Engineer: The target is ribonuclease VapC from an unclassified Candidatus Micrarchaeota organism: MDYVDANIIIYAFLDEGAKSEACKRLLTDADLVTSSLSLDEVAYKLFKKVSPAFASTALKILLSSPRLAIVPFQHEHFSVFTELVESGIYPRDAVHAATALKSNCKFIYSEDGDFDRLSIPRKTPW

The starting nanobody, numbered sequentially, is: DVQLQESGGGLVQAGGSLRLSCAASGSVDSFISMGWWRQAPGKEREFVARIILGKFRVLADSVKGRFTISIDSAENTLALQMNRLKPEDTAVYYCFARDRTDYWGQGTQVTVSS

Folding the sequences together gives this model.
Amino acid sequence: MDYVDANIIIYAFLDEGAKSEACKRLLTDADLVTSSLSLDEVAYKLFKKVSPAFASTALKILLSSPRLAIVPFQHEHFSVFTELVESGIYPRDAVHAATALKSNCKFIYSEDGDFDRLSIPRKTPW
Amino acid sequence: DVQLQESGGGLVQAGGSLRLSCAASGSVDSFISMGWWRQAPGKEREFVARIILGKFRVLADSVKGRFTISIDSAENTLALQMNRLKPEDTAVYYCFARDRTDYWGQGTQVTVSS
Repeated sequence: MDYVDANIIIYAFLDEGAKSEACKRLLTDADLVTSSLSLDEVAYKLFKKVSPAFASTALKILLSSPRLAIVPFQHEHFSVFTELVESGIYPRDAVHAATALKSNCKFIYSEDGDFDRLSIPRKTPW
Repeated sequence: DVQLQESGGGLVQAGGSLRLSCAASGSVDSFISMGWWRQAPGKEREFVARIILGKFRVLADSVKGRFTISIDSAENTLALQMNRLKPEDTAVYYCFARDRTDYWGQGTQVTVSS
């Protein structure tokens, strides 16, 4: 399984051409993990950029996706999270990193280069 | 109480390599994290590298691609392989381990001459 961060999900819902199509294909075809924080980030961005109705629709699609595991951020993630933050990883990235690491993900799908400081490799769907 | 003892420091020319070791009196597999911090004269102690839960590695930007951190369970040691050393890497290097308490080694001097 691979981890997908919020920005990759946001690209799938915003009409941005080839990036959007690659992200849609990823969300359809792969077994993925993301954090419950990603839903907040996705909702905020779509609420602001499009509408509350579109944000709600996107959330319903994500929650019904059978190949996307949405992992709640729990106490067990915080021990890894605090170590990552102390290591200089930005806190939002540390939530995603801690979730990916604790879920034993092979790759992180993200544009954020901060993940390159980790032993888990990063890639983009495009 | 956990004791940490560093070894492998010394003087090396720029571009050279050193390998630091840290022997632990407790099992290296029992810590939430183990790692290396360093302190140059007149500067604050700074993060270098860490292993979380014995497997998740993170490196400081300044050493990424040059340093490698590892645990040797058989020898019960933490290691820091330092390649392509620069004068800016000159510092006292401290072994660090954490369970519920933070443990620090005494430090080992690394000096990189130009």

Analyst: Nothing here is measured; the structures and outcomes are all computed predictions.

Engineer: What's the verdict on nanobody mutations I52Y and R57S?

Analyst: Highly detrimental, as predicted. The parent's I52, in CDR2, rests against target V80, E83 and L84, while its R57 backbone hydrogen-bonds to target S119. The mutant has no reliable pose. Tyrosine may be too bulky at 52, but that is inference.

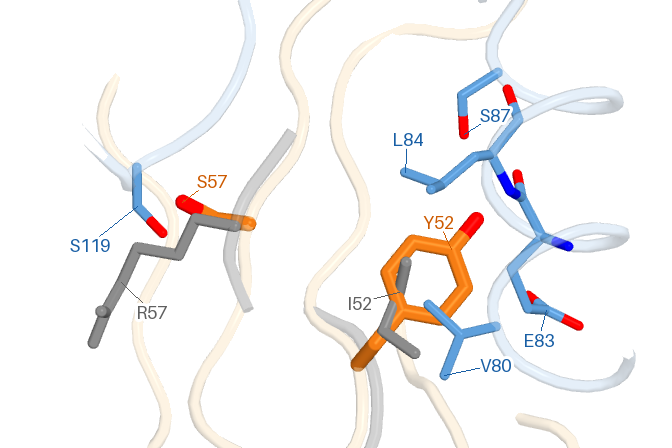
I52Y and R57S overlaid on the parent's pose near target V80, E83, L84 and S119, with old side chains gray, new ones orange and target residues blue. Each close-up shows one of several predicted models, with close polar atoms joined by dashes; the text counts only contacts that most of the models share.

Engineer: Do I32T and L53E make it bind better?

Analyst: Yes, predicted binding goes up, and this becomes the parent. L53 only grazes target V80 and K102, whereas E53 forms a salt bridge with K102. That charge pairing plausibly outweighs T32, in CDR1, losing most of isoleucine's contact with target E83.

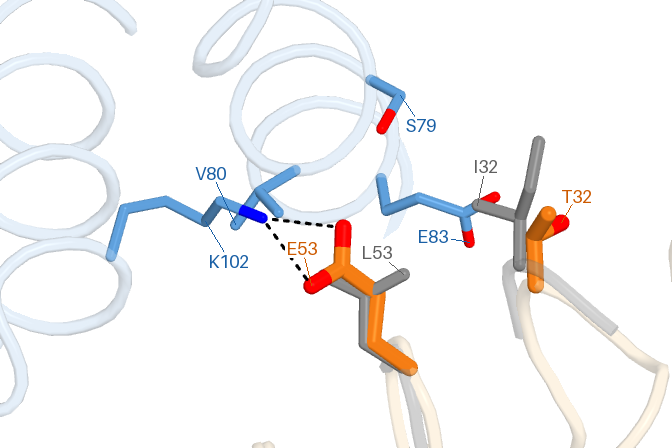
L53E and I32T near target V80, E83 and K102.

Engineer: Does the F56Y, V58S mutant bind more tightly than the parent?

Analyst: No, much less tightly in the prediction. Y56 keeps phenylalanine's contacts with target V80 and L101. V58 packs against target L118, but the small, polar S58 merely brushes that area, suggesting lost hydrophobic packing.

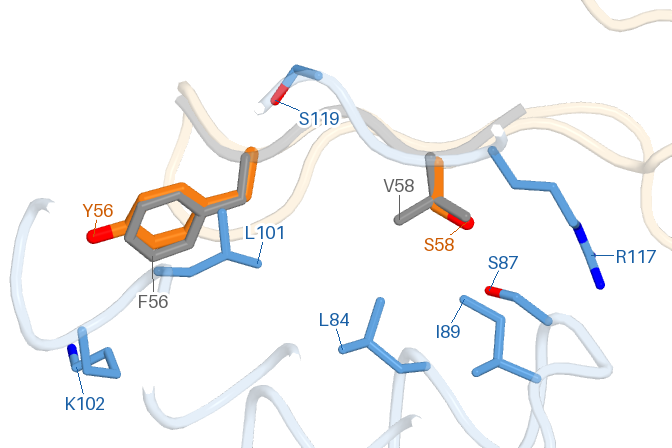
F56Y and V58S near target L84, I89 and L101.

Engineer: What would you expect from T32S, R57V, L59F and R98Y?

Analyst: Probably much weaker binding. S32 gains a hydrogen bond to target E83, and V57 and F59 keep their backbone bonds. But CDR3's R98 forms salt bridges with target E83 and E86, which tyrosine cannot, and the binder's D102 now sits near the like-charged E86. I suspect those charge changes.

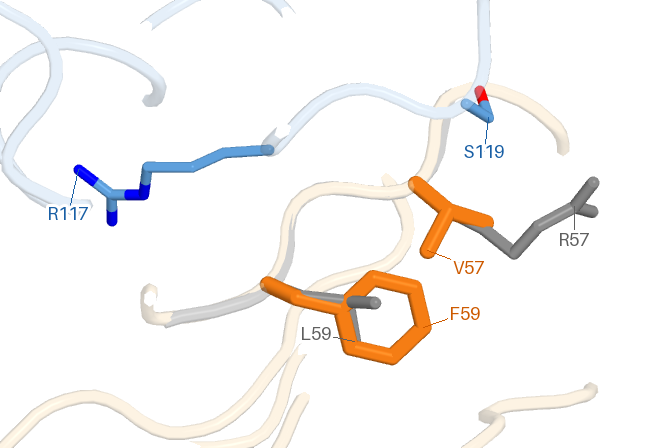
R57V and L59F beside target R117 and S119.

Engineer: Your verdict on E53W with V58M?

Analyst: Predicted to be very detrimental, with no dependable pose. It removes the charge that pairs with target K102 and lengthens the side chain against target L118. Either could matter.

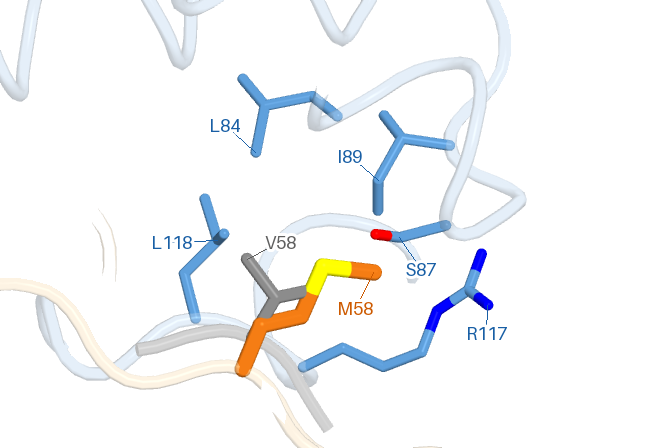
V58M near target L84, I89 and L118.

Engineer: Do S33E, R50N, F56R and L59Y improve binding?

Analyst: No, predicted binding is far worse, and the pose is uncertain. The parent's S33 hydrogen-bonds to target E83, and its R50 forms salt bridges with E83 and E86. Adding an acid and removing a positive charge there could create repulsion.

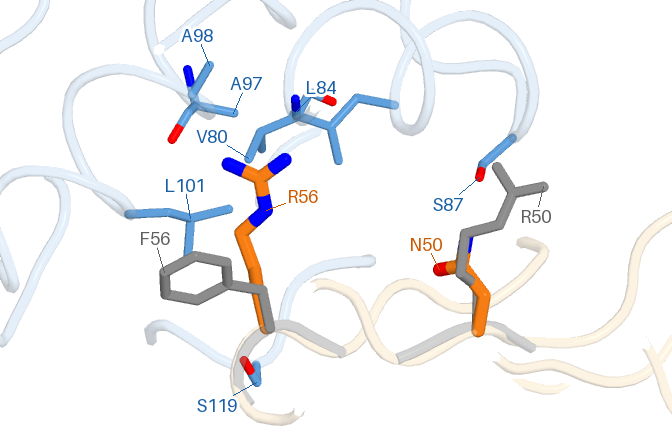
R50N and F56R overlaid on the parent's pose near target V80, S87 and L101.

Engineer: Is binding tighter with R50V and L59Q?

Analyst: No, it is modelled as far weaker. Q59 retains the backbone bonding to target R117. V50 hardly reaches target E83, giving up arginine's salt bridges and its hydrogen bonds to S87 and the E83 backbone. That is the likelier cause.

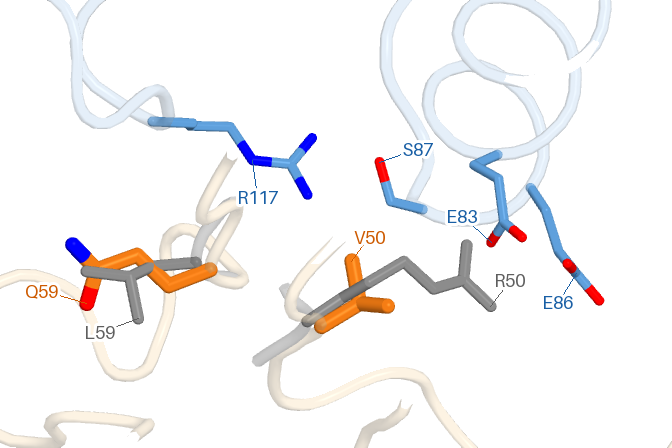
R50V and L59Q near target E83, E86, S87 and R117.

Engineer: What should I52H, E53T, R57N and L59K do?

Analyst: Probably weaken binding greatly. N57 and K59 preserve the backbone bonds. H52 trades packing against target E83 and L84 for a hydrogen bond to E83, T53 loses the bridge to target K102, and the binder's R50 lets go of the E83 backbone. The new bond apparently cannot compensate.

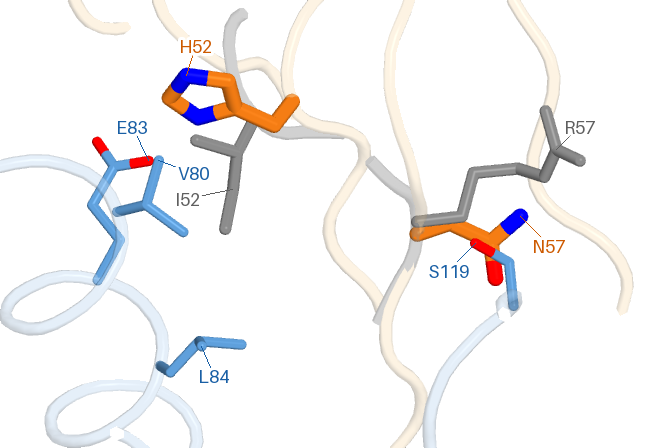
R57N and I52H near target E83, L84 and S119.

Engineer: And the verdict on E53V plus R98W?

Analyst: Strongly detrimental in the prediction, with no trustworthy pose. Both replace charges with hydrophobic groups, removing E53's pairing with target K102 and R98's with target E83 and E86. Their separate costs are unknown.

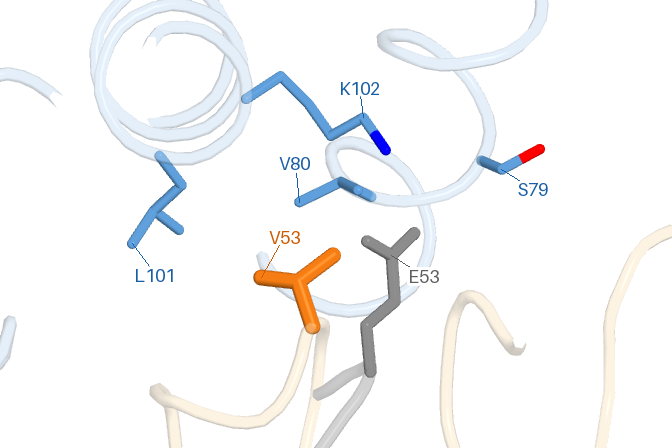
E53V near target V80 and K102.

Engineer: Do R50L and F56Y help?

Analyst: No, computed binding drops sharply. Y56 still lies against target V80 and L101, but L50 scarcely meets target E83 and cannot pair with its charge. The binder's R57 and V58 also lose contacts with target S119 and L118.

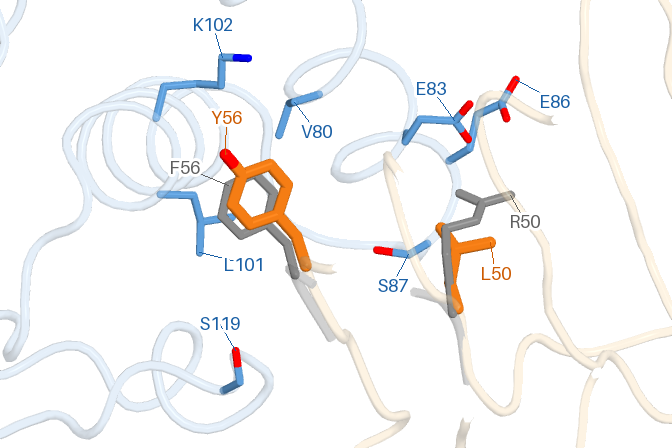
F56Y and R50L near target E83, E86 and L101.

Engineer: Does R50Y with F56Y bind more tightly than the parent?

Analyst: No, less tightly, though the predicted loss is smaller than with leucine. Y56 adds contact with target K102. Y50 packs against target E83 and E86 and hydrogen-bonds to E86. Only position 50 differs from the previous mutant, so tyrosine's reach and hydroxyl may partly replace arginine.

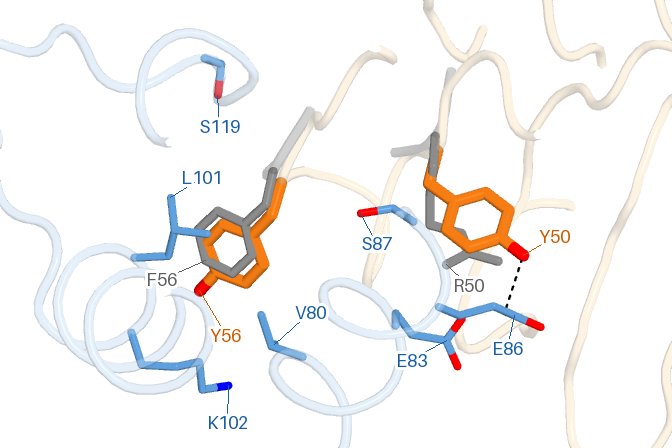
R50Y and F56Y near target E83, E86, L101 and K102.

Engineer: What do you expect of D29L, T32L, K55E and F56L?

Analyst: Probably stronger binding, so this becomes the parent. L32 restores packing against target E83. K55 only skims the target, while E55 settles against its L101. L56 gives up phenylalanine's contact with target V80, keeps L101 and gains L84 and I120. Position 29 makes no lasting contact either way. Better hydrophobic fit is plausible, but no single mutation can take credit.

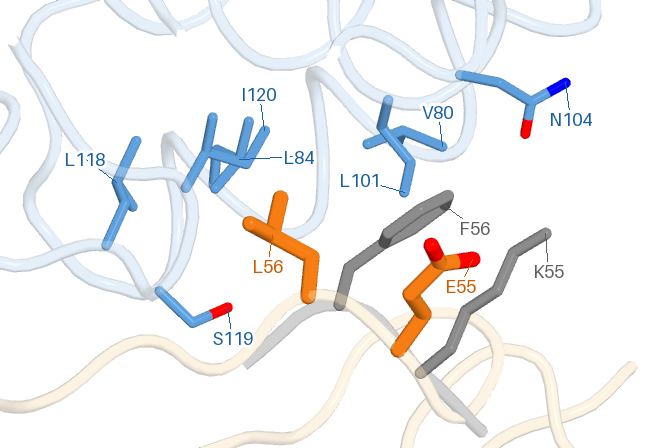
F56L and K55E near target L84, L101 and I120.

Engineer: Verdict on L32M and R50P?

Analyst: Very detrimental, by prediction. M32 meets target E83 as leucine does. P50 retains just a faint touch on target S87, losing arginine's salt bridges and hydrogen bonds, and proline may also strain the strand.

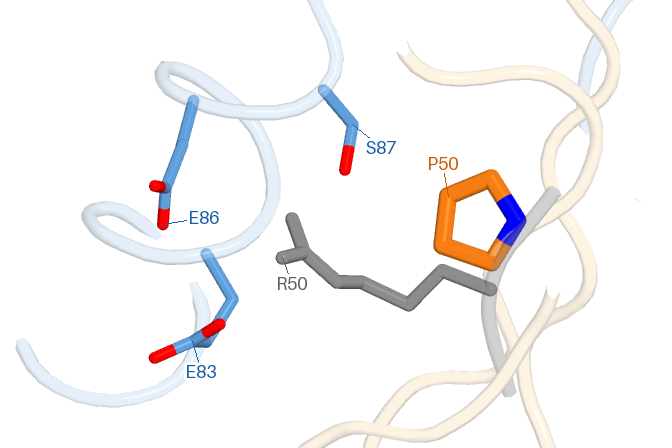
R50P near target E83, E86 and S87.

Engineer: Do L32F, R50D, E53P and L56R improve things?

Analyst: No, predicted binding is far worse, without a credible pose. In the parent's arrangement, D50 would face the target's acidic E83 and E86, P53 would lose the bridge to K102, and R56 would push a charge among hydrophobic residues.

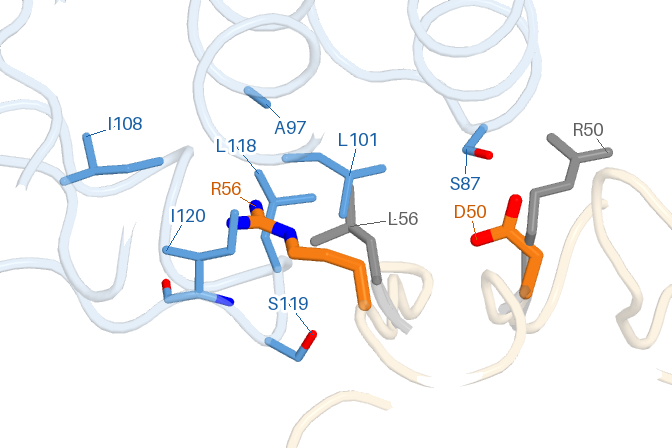
L56R and R50D overlaid on the parent's pose near target S87, L101 and I120.

Engineer: Is the I52F, L56R, L59Q, R98N mutant a tighter binder?

Analyst: No, it is predicted to be much weaker, and its placement is unresolved. N98 lacks arginine's charge for target E83 and E86, while F52 and R56 might disrupt the parent's packing around target L84.

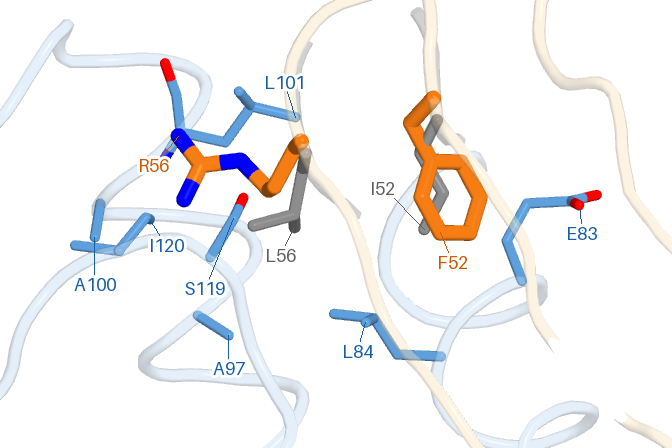
L56R and I52F overlaid on the parent's pose near target E83, L84, L101 and I120.

Engineer: What would G54A and R57A do to binding?

Analyst: Probably nothing much, so the parent stays. Neither residue at 54 holds a target contact. A57 loses arginine's packing against target S119 but keeps the backbone hydrogen bonds, suggesting the main chain does the work there.

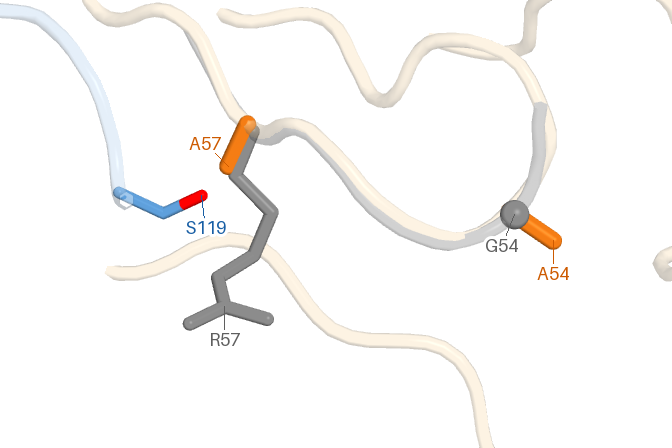
R57A and G54A near target S119.

Engineer: Which design comes out best?

Analyst: The one carrying D29L, I32L, L53E, K55E and F56L. It is predicted to bind far better than the start, with a confidently modelled interface: DVQLQESGGGLVQAGGSLRLSCAASGSVLSFLSMGWWRQAPGKEREFVARIIEGELRVLADSVKGRFTISIDSAENTLALQMNRLKPEDTAVYYCFARDRTDYWGQGTQVTVSS

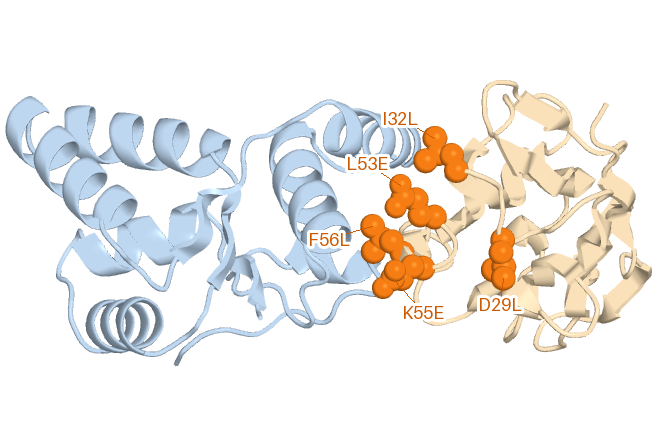
The final complex, with the target pale blue, the binder pale orange and the changed side chains as orange spheres.

Engineer: So what does this target want from a binder?

Analyst: The predictions favor complementary charges around a hydrophobic patch. Binder R50 and R98 pair with target E83 and E86, supported by S33's hydrogen bond and L32's packing, while binder E53 pairs with target K102. Aliphatic I52, L56 and V58 cover target V80, L84, I89, L101, L118 and I120, with E55 alongside. Framework W37 and F47 rest on target E86 and S87. Binder positions 57 and 59 bond to target S119 and R117 through the backbone, so an undisturbed main chain seems to matter most there.

The predictions argue against removing those charges, placing acids opposite E83 and E86, using aromatics at 52 or arginine at 56, and replacing V58. Since the mutations all come in groups, these individual preferences remain inferences.